# Reading a minibinder's interface with a Serratia virulence factor

The starting design is a 74-residue minibinder with three helices. It lays helix 3 and the loop before it against a largely helical surface of the target, a virulence factor from Serratia plymuthica. Every structure and outcome here is a computed prediction, untested by experiment.

Target sequence: MQLDYELKKDKRKILYEKGEELIYLYIKWAKYVSMFQTQNIQLLKGDLTESVALKVRSETSENIDHDRVLALIHAYFPEIKVQFDVADKYRSEAVMAYFAFKAGSKSKSDTLDAIHENADLFDREVKVFNEKLSEILKVNN

Starting binder: MTPKEEAKEAYEELQELEEKILKPGFLENISPESRESIKKQIKKLRKKMEKLRKLGLIDPAYIEYLDFLAKRVA

The predicted pose of the binder on its target:
């Protein structure tokens, strides 16, 4: 009984610590994604140059640990992997719309619509991820 | 050469490939030998960029872009 209590207490502490780390890294990642899509909109409108966008992205990407986010999900919170994948799919769809525009296979108007739609879906899914992870941590404390 | 300098060179290589591959008429008019050389260049660059991505120096979106360009060359 006492040993089982102490093991459960230690597991809850570990999950809480890893969950706090995951929330922190995920929010940083989500903000970076939002900035990236905003820059693509600015690039489409001619309000930003490619060289400036690349410089900012290069400087901020050092603070983004995508591999650690995936490792924390895999090791400690596998039940939230689906929500991460849905958010990442929306990120990728917005990015691919911009690439299609650069390649001449998508119009400026269709590209702006695709970026806005997927960015809105991304932001909604970020909220879903945060709410679900918070609920997981609340239940297990 | 430092990893940050390697990342800058990798972005420059990607930009050069982009300009060449997306130039109107280019892919329609290259020889099979030139096409294969571009494919090999893309594969080599991809390995470099993935290594740099793991160091936090290359955004994954640019590896996705390189893969997008590779599909157009294929």
């Amino acid at each position: 009984m006492q040993l089982d209590y102490e093991l459960k207490k230690d597991k809850r502490k570990i999950l809480y610590e890893k969950g706090e780390e995951l929330i922190y890294l995920y929010i940083k990642w989500a903000k970076y994604v939002s900035m990236f899509q905003t820059q693509n909109i600015q690039l489409l409108k001619g309000d930003l140059t490619e060289s400036v966008a690349l410089k900012v992205r290069s400087e901020t990407s050092e603070n983004i640990d995508h591999d650690r986010v995936l490792a924390l999900i895999h090791a400690y919170f596998p039940e939230i992997k689906v929500q991460f994948d849905v958010a990442d799919k929306y990120r990728s769809e917005a990015v691919m719309a911009y690439f299609a525009f650069k390649a001449g296979s998508k119009s400026k108007s269709d590209t702006l619509d695709a970026i806005h739609e997927n960015a809105d879906l991304f932001d909604r899914e970020v909220k879903v991820f945060n709410e679900k992870l918070s609920e997981i941590l609340k239940v297990n404390n | 050469m430092t990893p940050k300098e390697e990342a800058k060179e990798a972005y420059e290589e990607l930009q050069e490939l982009e300009e060449k591959i997306l130039k109107p008429g280019f892919l329609e008019n290259i020889s099979p030998e030139s096409r294969e050389s571009i494919k090999k260049q893309i594969k080599k660059l991809r390995k470099k960029m993935e290594k740099l991505r793991k160091l936090g120096l290359i955004d994954p979106a640019y590896i996705e872009y390189l893969d997008f360009l590779a599909k157009r060359v294929a």

The binder's D59, A61 and Y62 gather around the target's F36, while its Y65 and F68 rest on the target's F99. Salt bridges join the binder's K4, E18, R53 and E64 to the target's E62, K102, D67 and R91, respectively. Each trial makes one or more swaps in the binder, starting from the best design so far.

## The helical face

Take Y11N and L22Y in helix 1, with R72F in helix 3: gain, loss, or wash? A predicted gain, and all three are kept. N11 and F72 touch what their predecessors did, the target's L54 and A103 respectively. Y22 keeps leucine's contact with the target's A103 and also reaches its K102. An aromatic ring suits lysine's long hydrocarbon stem, but this trial cannot assign the credit.

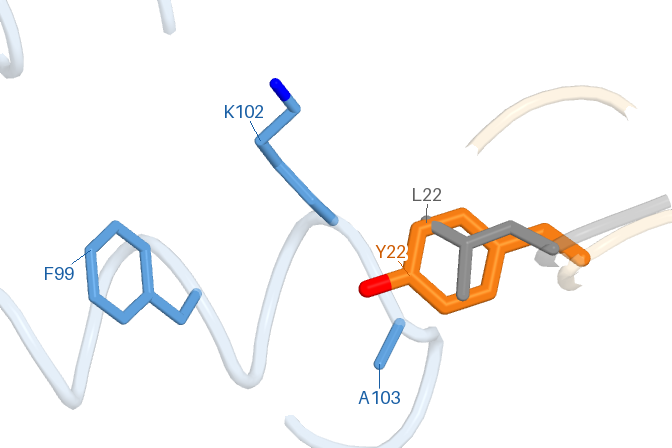
L22Y near the target's F99, K102 and A103, with the old side chain gray, the new one orange and target residues blue. Here and below, any dashes link polar atoms that lie close in one sampled model; the text counts only contacts that most of the models share.

Do L57V in the loop, plus Y62M and F68W in helix 3, make binding tighter or looser? Far looser, by prediction, so they are dropped. The old side chains met the target's E62, L54, R57, F99 and A103. The variant has no reliable placement, leaving no contacts to identify a culprit.

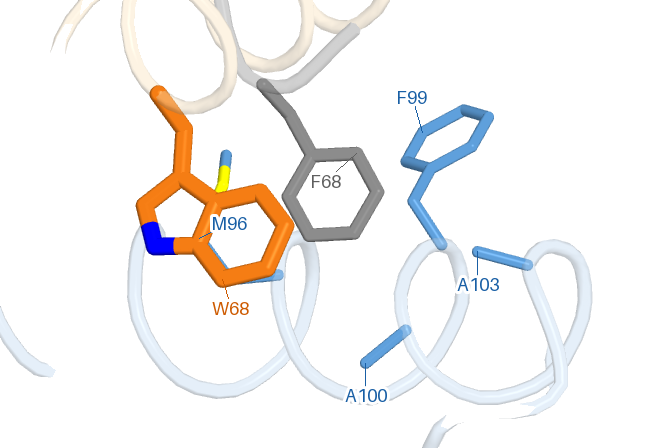
F68W beside the target's M96, F99, A100 and A103.

## The loop before helix 3

True or false: G56T weakens binding. False, predicted binding strengthens, and T56 stays. Like glycine, it hydrogen-bonds through its backbone to the target's S61 and E62, while the binder's F68 gains a contact with the target's A100. Threonine may steady a flexible loop, though the contacts explain little.

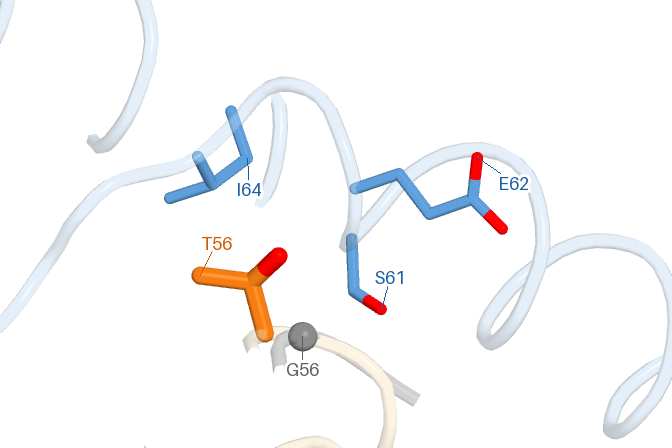
G56T beside the target's S61, E62 and I64.

A quick check on its neighbor: is L57M a gain, a loss, or a wash? A predicted loss, so leucine remains. Both side chains lie against the target's E62, and the contacts show no cause. Perhaps branched leucine fits this spot better than flexible methionine.

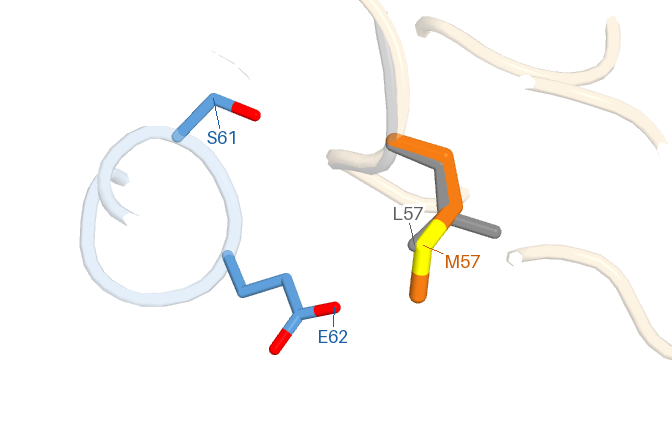
L57M beside the target's S61 and E62.

Would you expect D59A to bind more tightly or more loosely? Much more loosely in the prediction, and it is discarded. Aspartate hydrogen-bonds to the target's Y32 and nestles against that ring and F36. With alanine, no dependable complex emerges. An aspartate just ahead of a helix often caps it, so D59 may also support the binder's own shape.

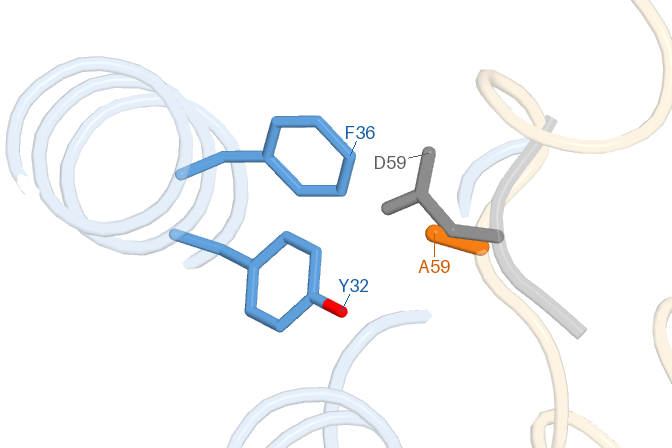
D59A beside the target's Y32 and F36.

## Side chains across the helices and loop

True or false: E18Q, in helix 1, makes a weaker binder. True, as predicted, so E18 stays. Its salt bridge to the target's K102 becomes a hydrogen bond, and the binder's F68 loses the target's A100. Glutamine is nearly the same shape as glutamate, which suggests that the charge matters.

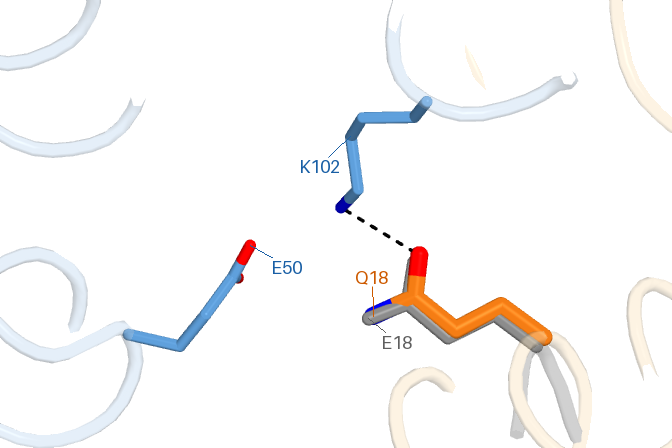
E18Q near the target's E50 and K102.

What about Y22D, K54T and E64Y, one in each helix: gain, loss, or wash? A large predicted loss, and none is kept. Y22 lay against the target's K102 and A103, and K54 only grazed its D67. E64 made a salt bridge to the target's R91 and a hydrogen bond to its S92. The variant cannot be placed with confidence, and blame cannot be divided.

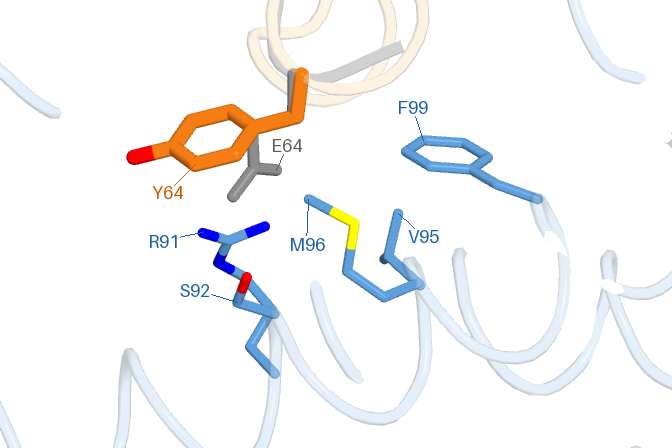
E64Y, with the variant laid onto the earlier design's pose, near the target's R91, S92, V95, M96 and F99.

Does I58Q, in the loop, tighten or loosen binding? It is predicted to loosen it greatly, leaving no trustworthy pose, so isoleucine stays. I58 only brushes the target's S61, so its target contacts cannot explain this. It may instead anchor the loop to the binder's hydrophobic core.

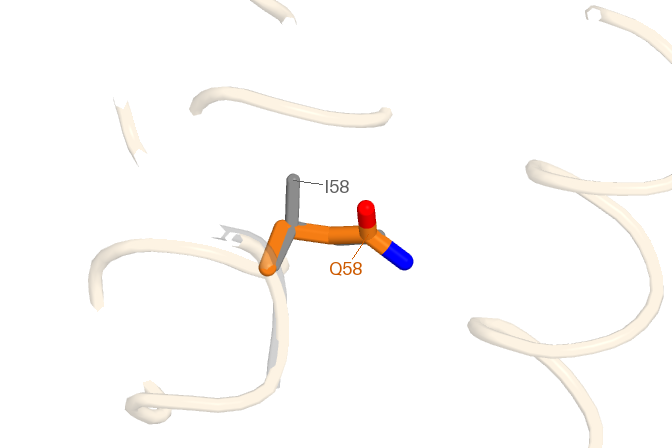
I58Q, with the variant laid onto the earlier design's pose and no target residue close enough to draw.

True or false: Y65H, in helix 3, weakens binding. True in the prediction, and it is set aside. Histidine still meets the target's F99, though the binder's T56 loses its hydrogen bond to the target's S61. A smaller, more polar ring probably covers phenylalanine less well.

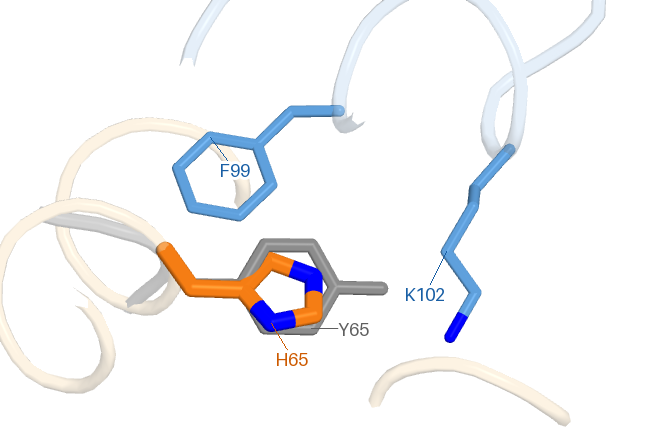
Y65H beside the target's F99 and K102.

Now Y22L, restoring the original leucine: gain, loss, or wash? A large predicted loss, so tyrosine stays. Leucine keeps the target's A103 but gives up its K102, and the binder's E64 and F68 lose the target's S92 and A100, respectively. This isolates one of the first trial's swaps and shows that Y22 contributes in this background, plausibly through its longer reach.

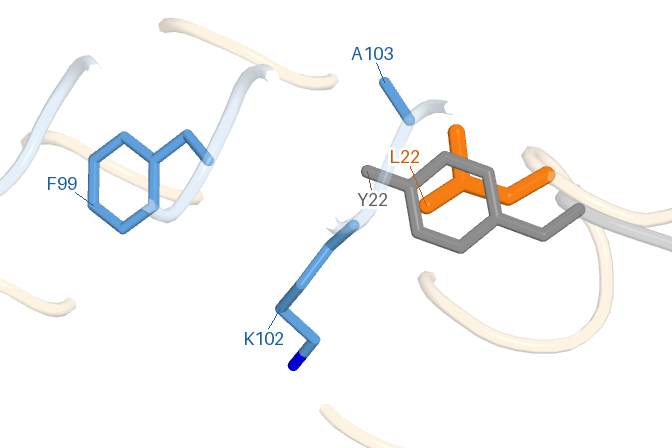
Y22L beside the target's F99, K102 and A103.

Tell me whether K4N in helix 1, with Y62Q and E64Y in helix 3, binds more tightly or more loosely. Far more loosely, by prediction, and the set is dropped. The binder shifts, and none of the new side chains holds a lasting contact. Gone are the salt bridges to the target's E62 and R91 and the ring against its F36 and L54, so no single cause stands out.

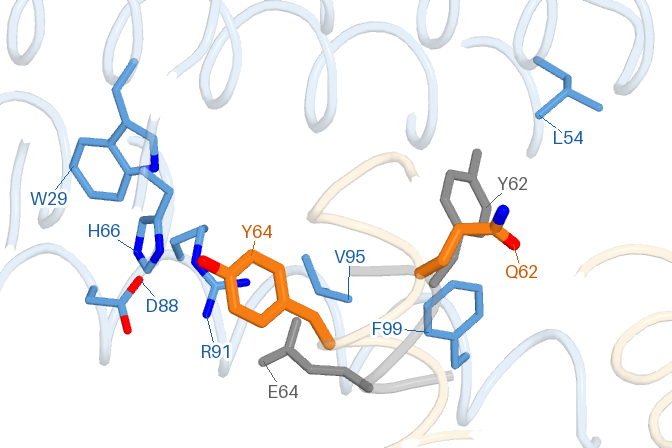
E64Y and Y62Q, with target residues including L54, H66, R91, V95 and F99.

True or false: E18G weakens binding. True, and the predicted drop is large, so glutamate remains. Glycine offers the target's K102 nothing and may also loosen helix 1. The position shows a gradient: a salt bridge fares best, a neutral hydrogen bond worse, and no side chain worst.

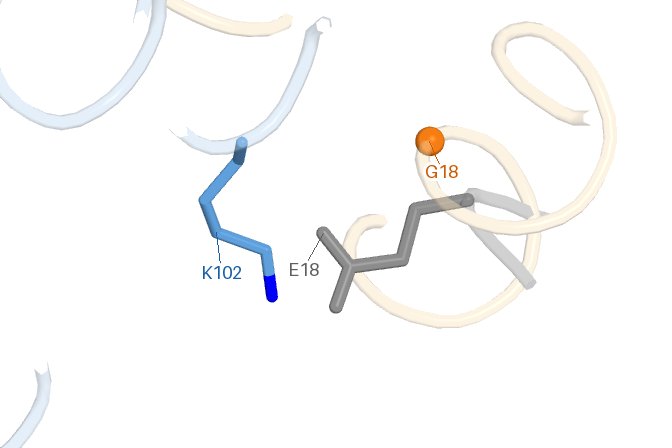
E18G near the target's K102.

## Along helix 3 and its loop

At the start of helix 3, is P60I a gain, a loss, or a wash? A predicted gain, and it joins the best design so far. Proline made no consistent contact, while isoleucine just brushes the target's H66 and R91. The binder's D59 even loses its hydrogen bond to the target's Y32, so that bond appears dispensable. These small changes do not account for the gain.

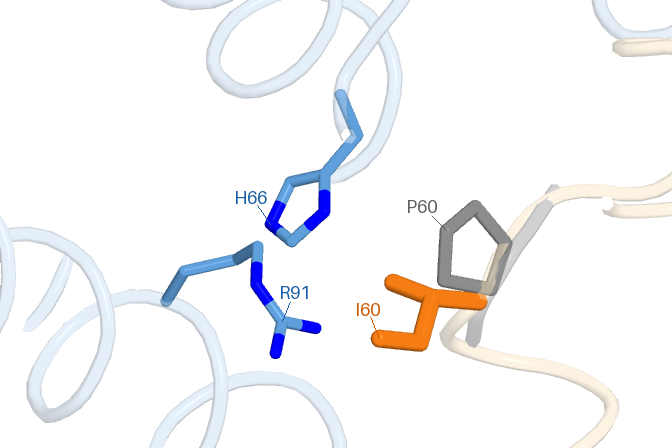
P60I near the target's H66 and R91.

Farther along, does F68E bind more tightly or more loosely? Much more loosely, as computed, so phenylalanine stays. Its ring covers the target's F99, A100 and A103. Glutamate touches the target's M96 and F99 but leaves both alanines. Putting a charge on this nonpolar patch probably sheds water without finding a compensating partner.

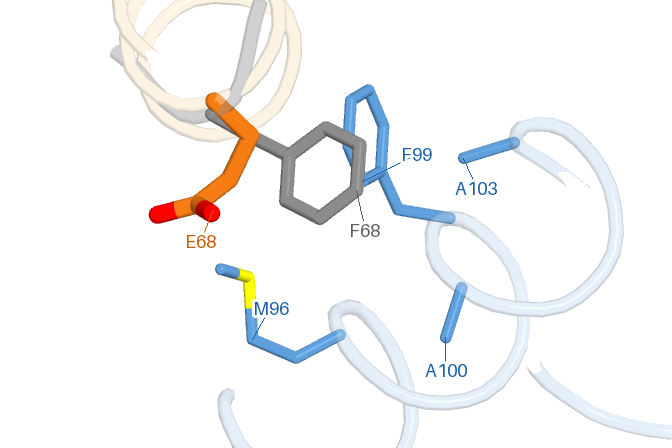
F68E beside the target's M96, F99, A100 and A103.

True or false: L57F, in the loop, weakens binding. True, by a wide predicted margin, and leucine is retained. The ring leaves the target's E62 for its Y32, S61 and I64, while the binder's T56 loses its hydrogen bond to the target's S61. Touching more residues need not mean fitting better. Together with methionine's result, this suggests that leucine's shape matters.

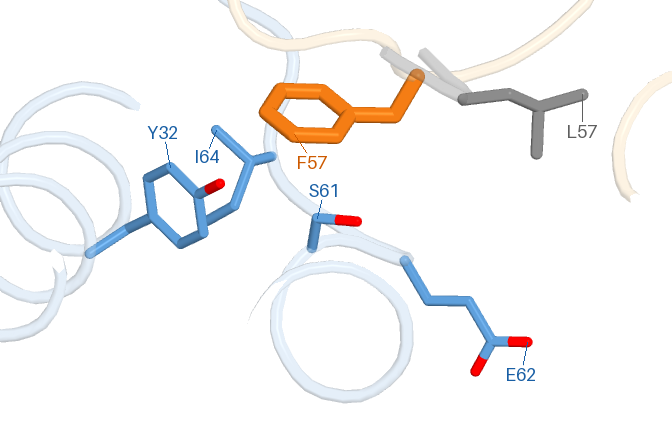
L57F among the target's Y32, S61, E62 and I64.

And Y65W, in helix 3: gain, loss, or wash? A predicted gain, and it is carried forward. Tyrosine touched the target's F99 and K102, whereas tryptophan spans its E50, Y98 and F99. The binder's N11 and Q15 also engage the target's E50, though its F72 leaves the target's A103. Histidine, tyrosine and tryptophan fare better in that order, suggesting that this site rewards a broad ring.

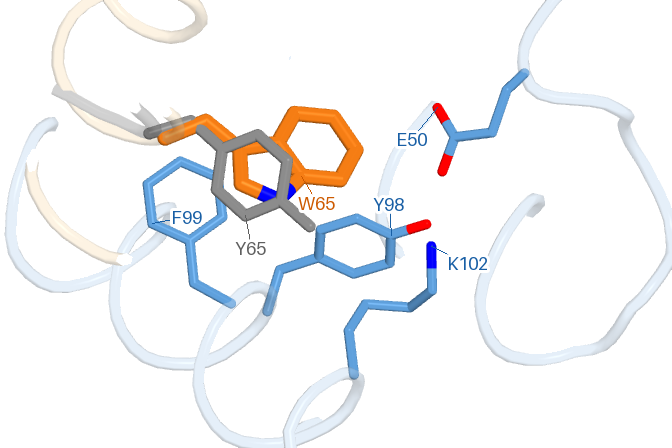
Y65W among the target's E50, Y98, F99 and K102.

## Around the target's F36

Do L57N and D59E in the loop, with Y62R in helix 3, tighten or loosen binding? They loosen it sharply in the prediction and are dropped. N57 adds hydrogen bonds to the backbone of the target's E62 and I64, and E59 adds one to its Y32. But R62 only skims the target's L54, R57 and S58, and leaves its F36. The added bonds do not rescue the combination.

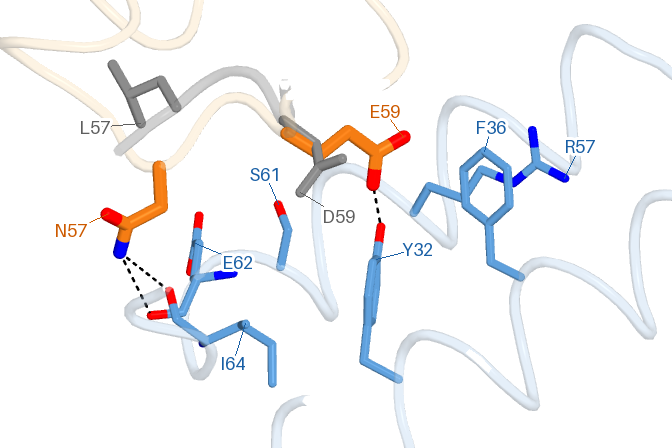
L57N and D59E, with the old binder laid onto the new pose, near the target's Y32, F36, R57, S61, E62 and I64.

True or false: Y62L weakens binding. True, with a large predicted loss, so tyrosine stays. It rests against the target's F36, L54 and R57 and hydrogen-bonds to that arginine. Leucine sustains none of this, so being hydrophobic is apparently not enough.

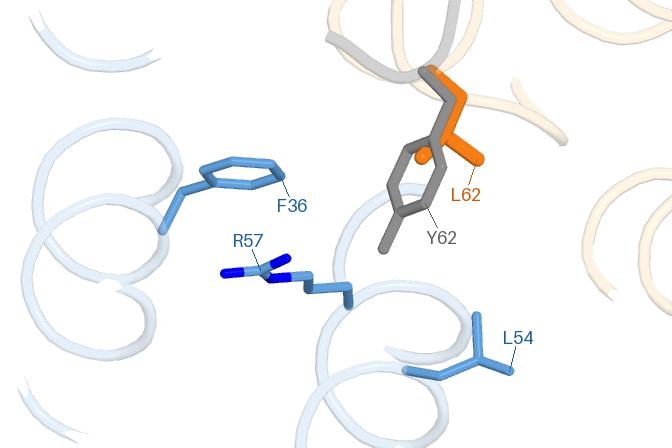
Y62L near the target's F36, L54 and R57.

Is Y62R on its own a gain, a loss, or a wash? A large predicted loss, and it too is dropped. Of tyrosine's partners, arginine only grazes the target's L54, and its charge may be unwelcome beside the target's R57. This swap alone could account for the loss seen when it accompanied L57N and D59E.

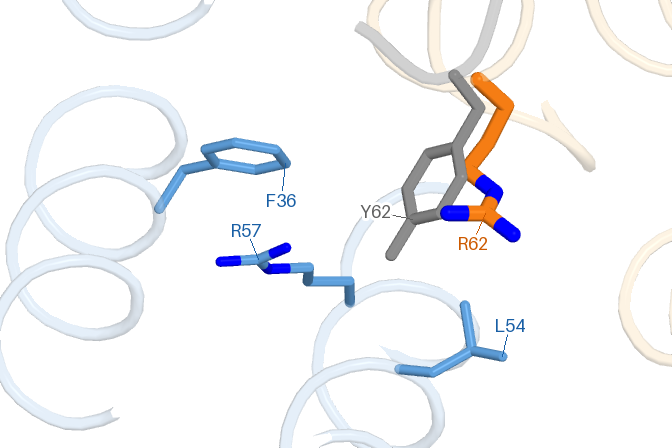
Y62R near the target's F36, L54 and R57.

## What this target wants

The best design overall carries Y11N, L22Y, G56T, P60I, Y65W and R72F. It is predicted to bind far better than the start, with a confidently modelled interface.

Final binder: MTPKEEAKEANEELQELEEKIYKPGFLENISPESRESIKKQIKKLRKKMEKLRKLTLIDIAYIEWLDFLAKFVA

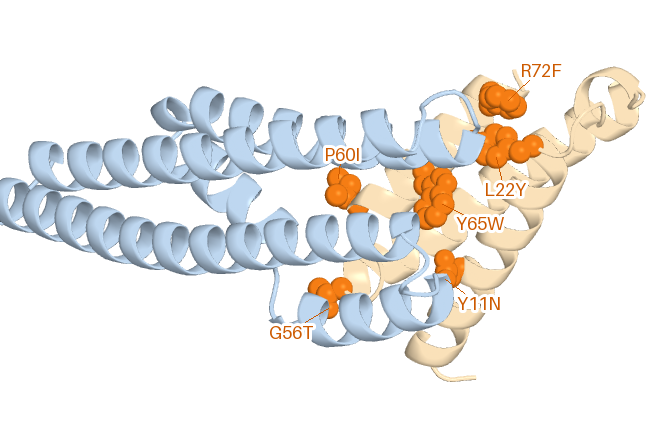
The final complex, with the target pale blue, the binder pale orange and side chains that differ from the start as orange spheres.

The predictions favor aromatic side chains at four binder positions. Y62 meets the target's F36, L54 and R57, W65 its E50, Y98 and F99, F68 its F99, A100 and A103, and Y22 its K102 and A103. They also favor a negative charge at binder position 18, facing the target's K102. The salt bridges from the binder's K4, R53 and E64 persist, though none was tested alone.

In and beside the binder's loop, the predictions favor T56, L57, I58, D59 and I60, even where target contact is light. They argue against leucine at 22 or 62, arginine at 62, a small polar ring at 65, an acid at 68, and methionine or phenylalanine at 57. They also disfavor removing the charge at 18, making 58 polar, or trimming 59 to alanine.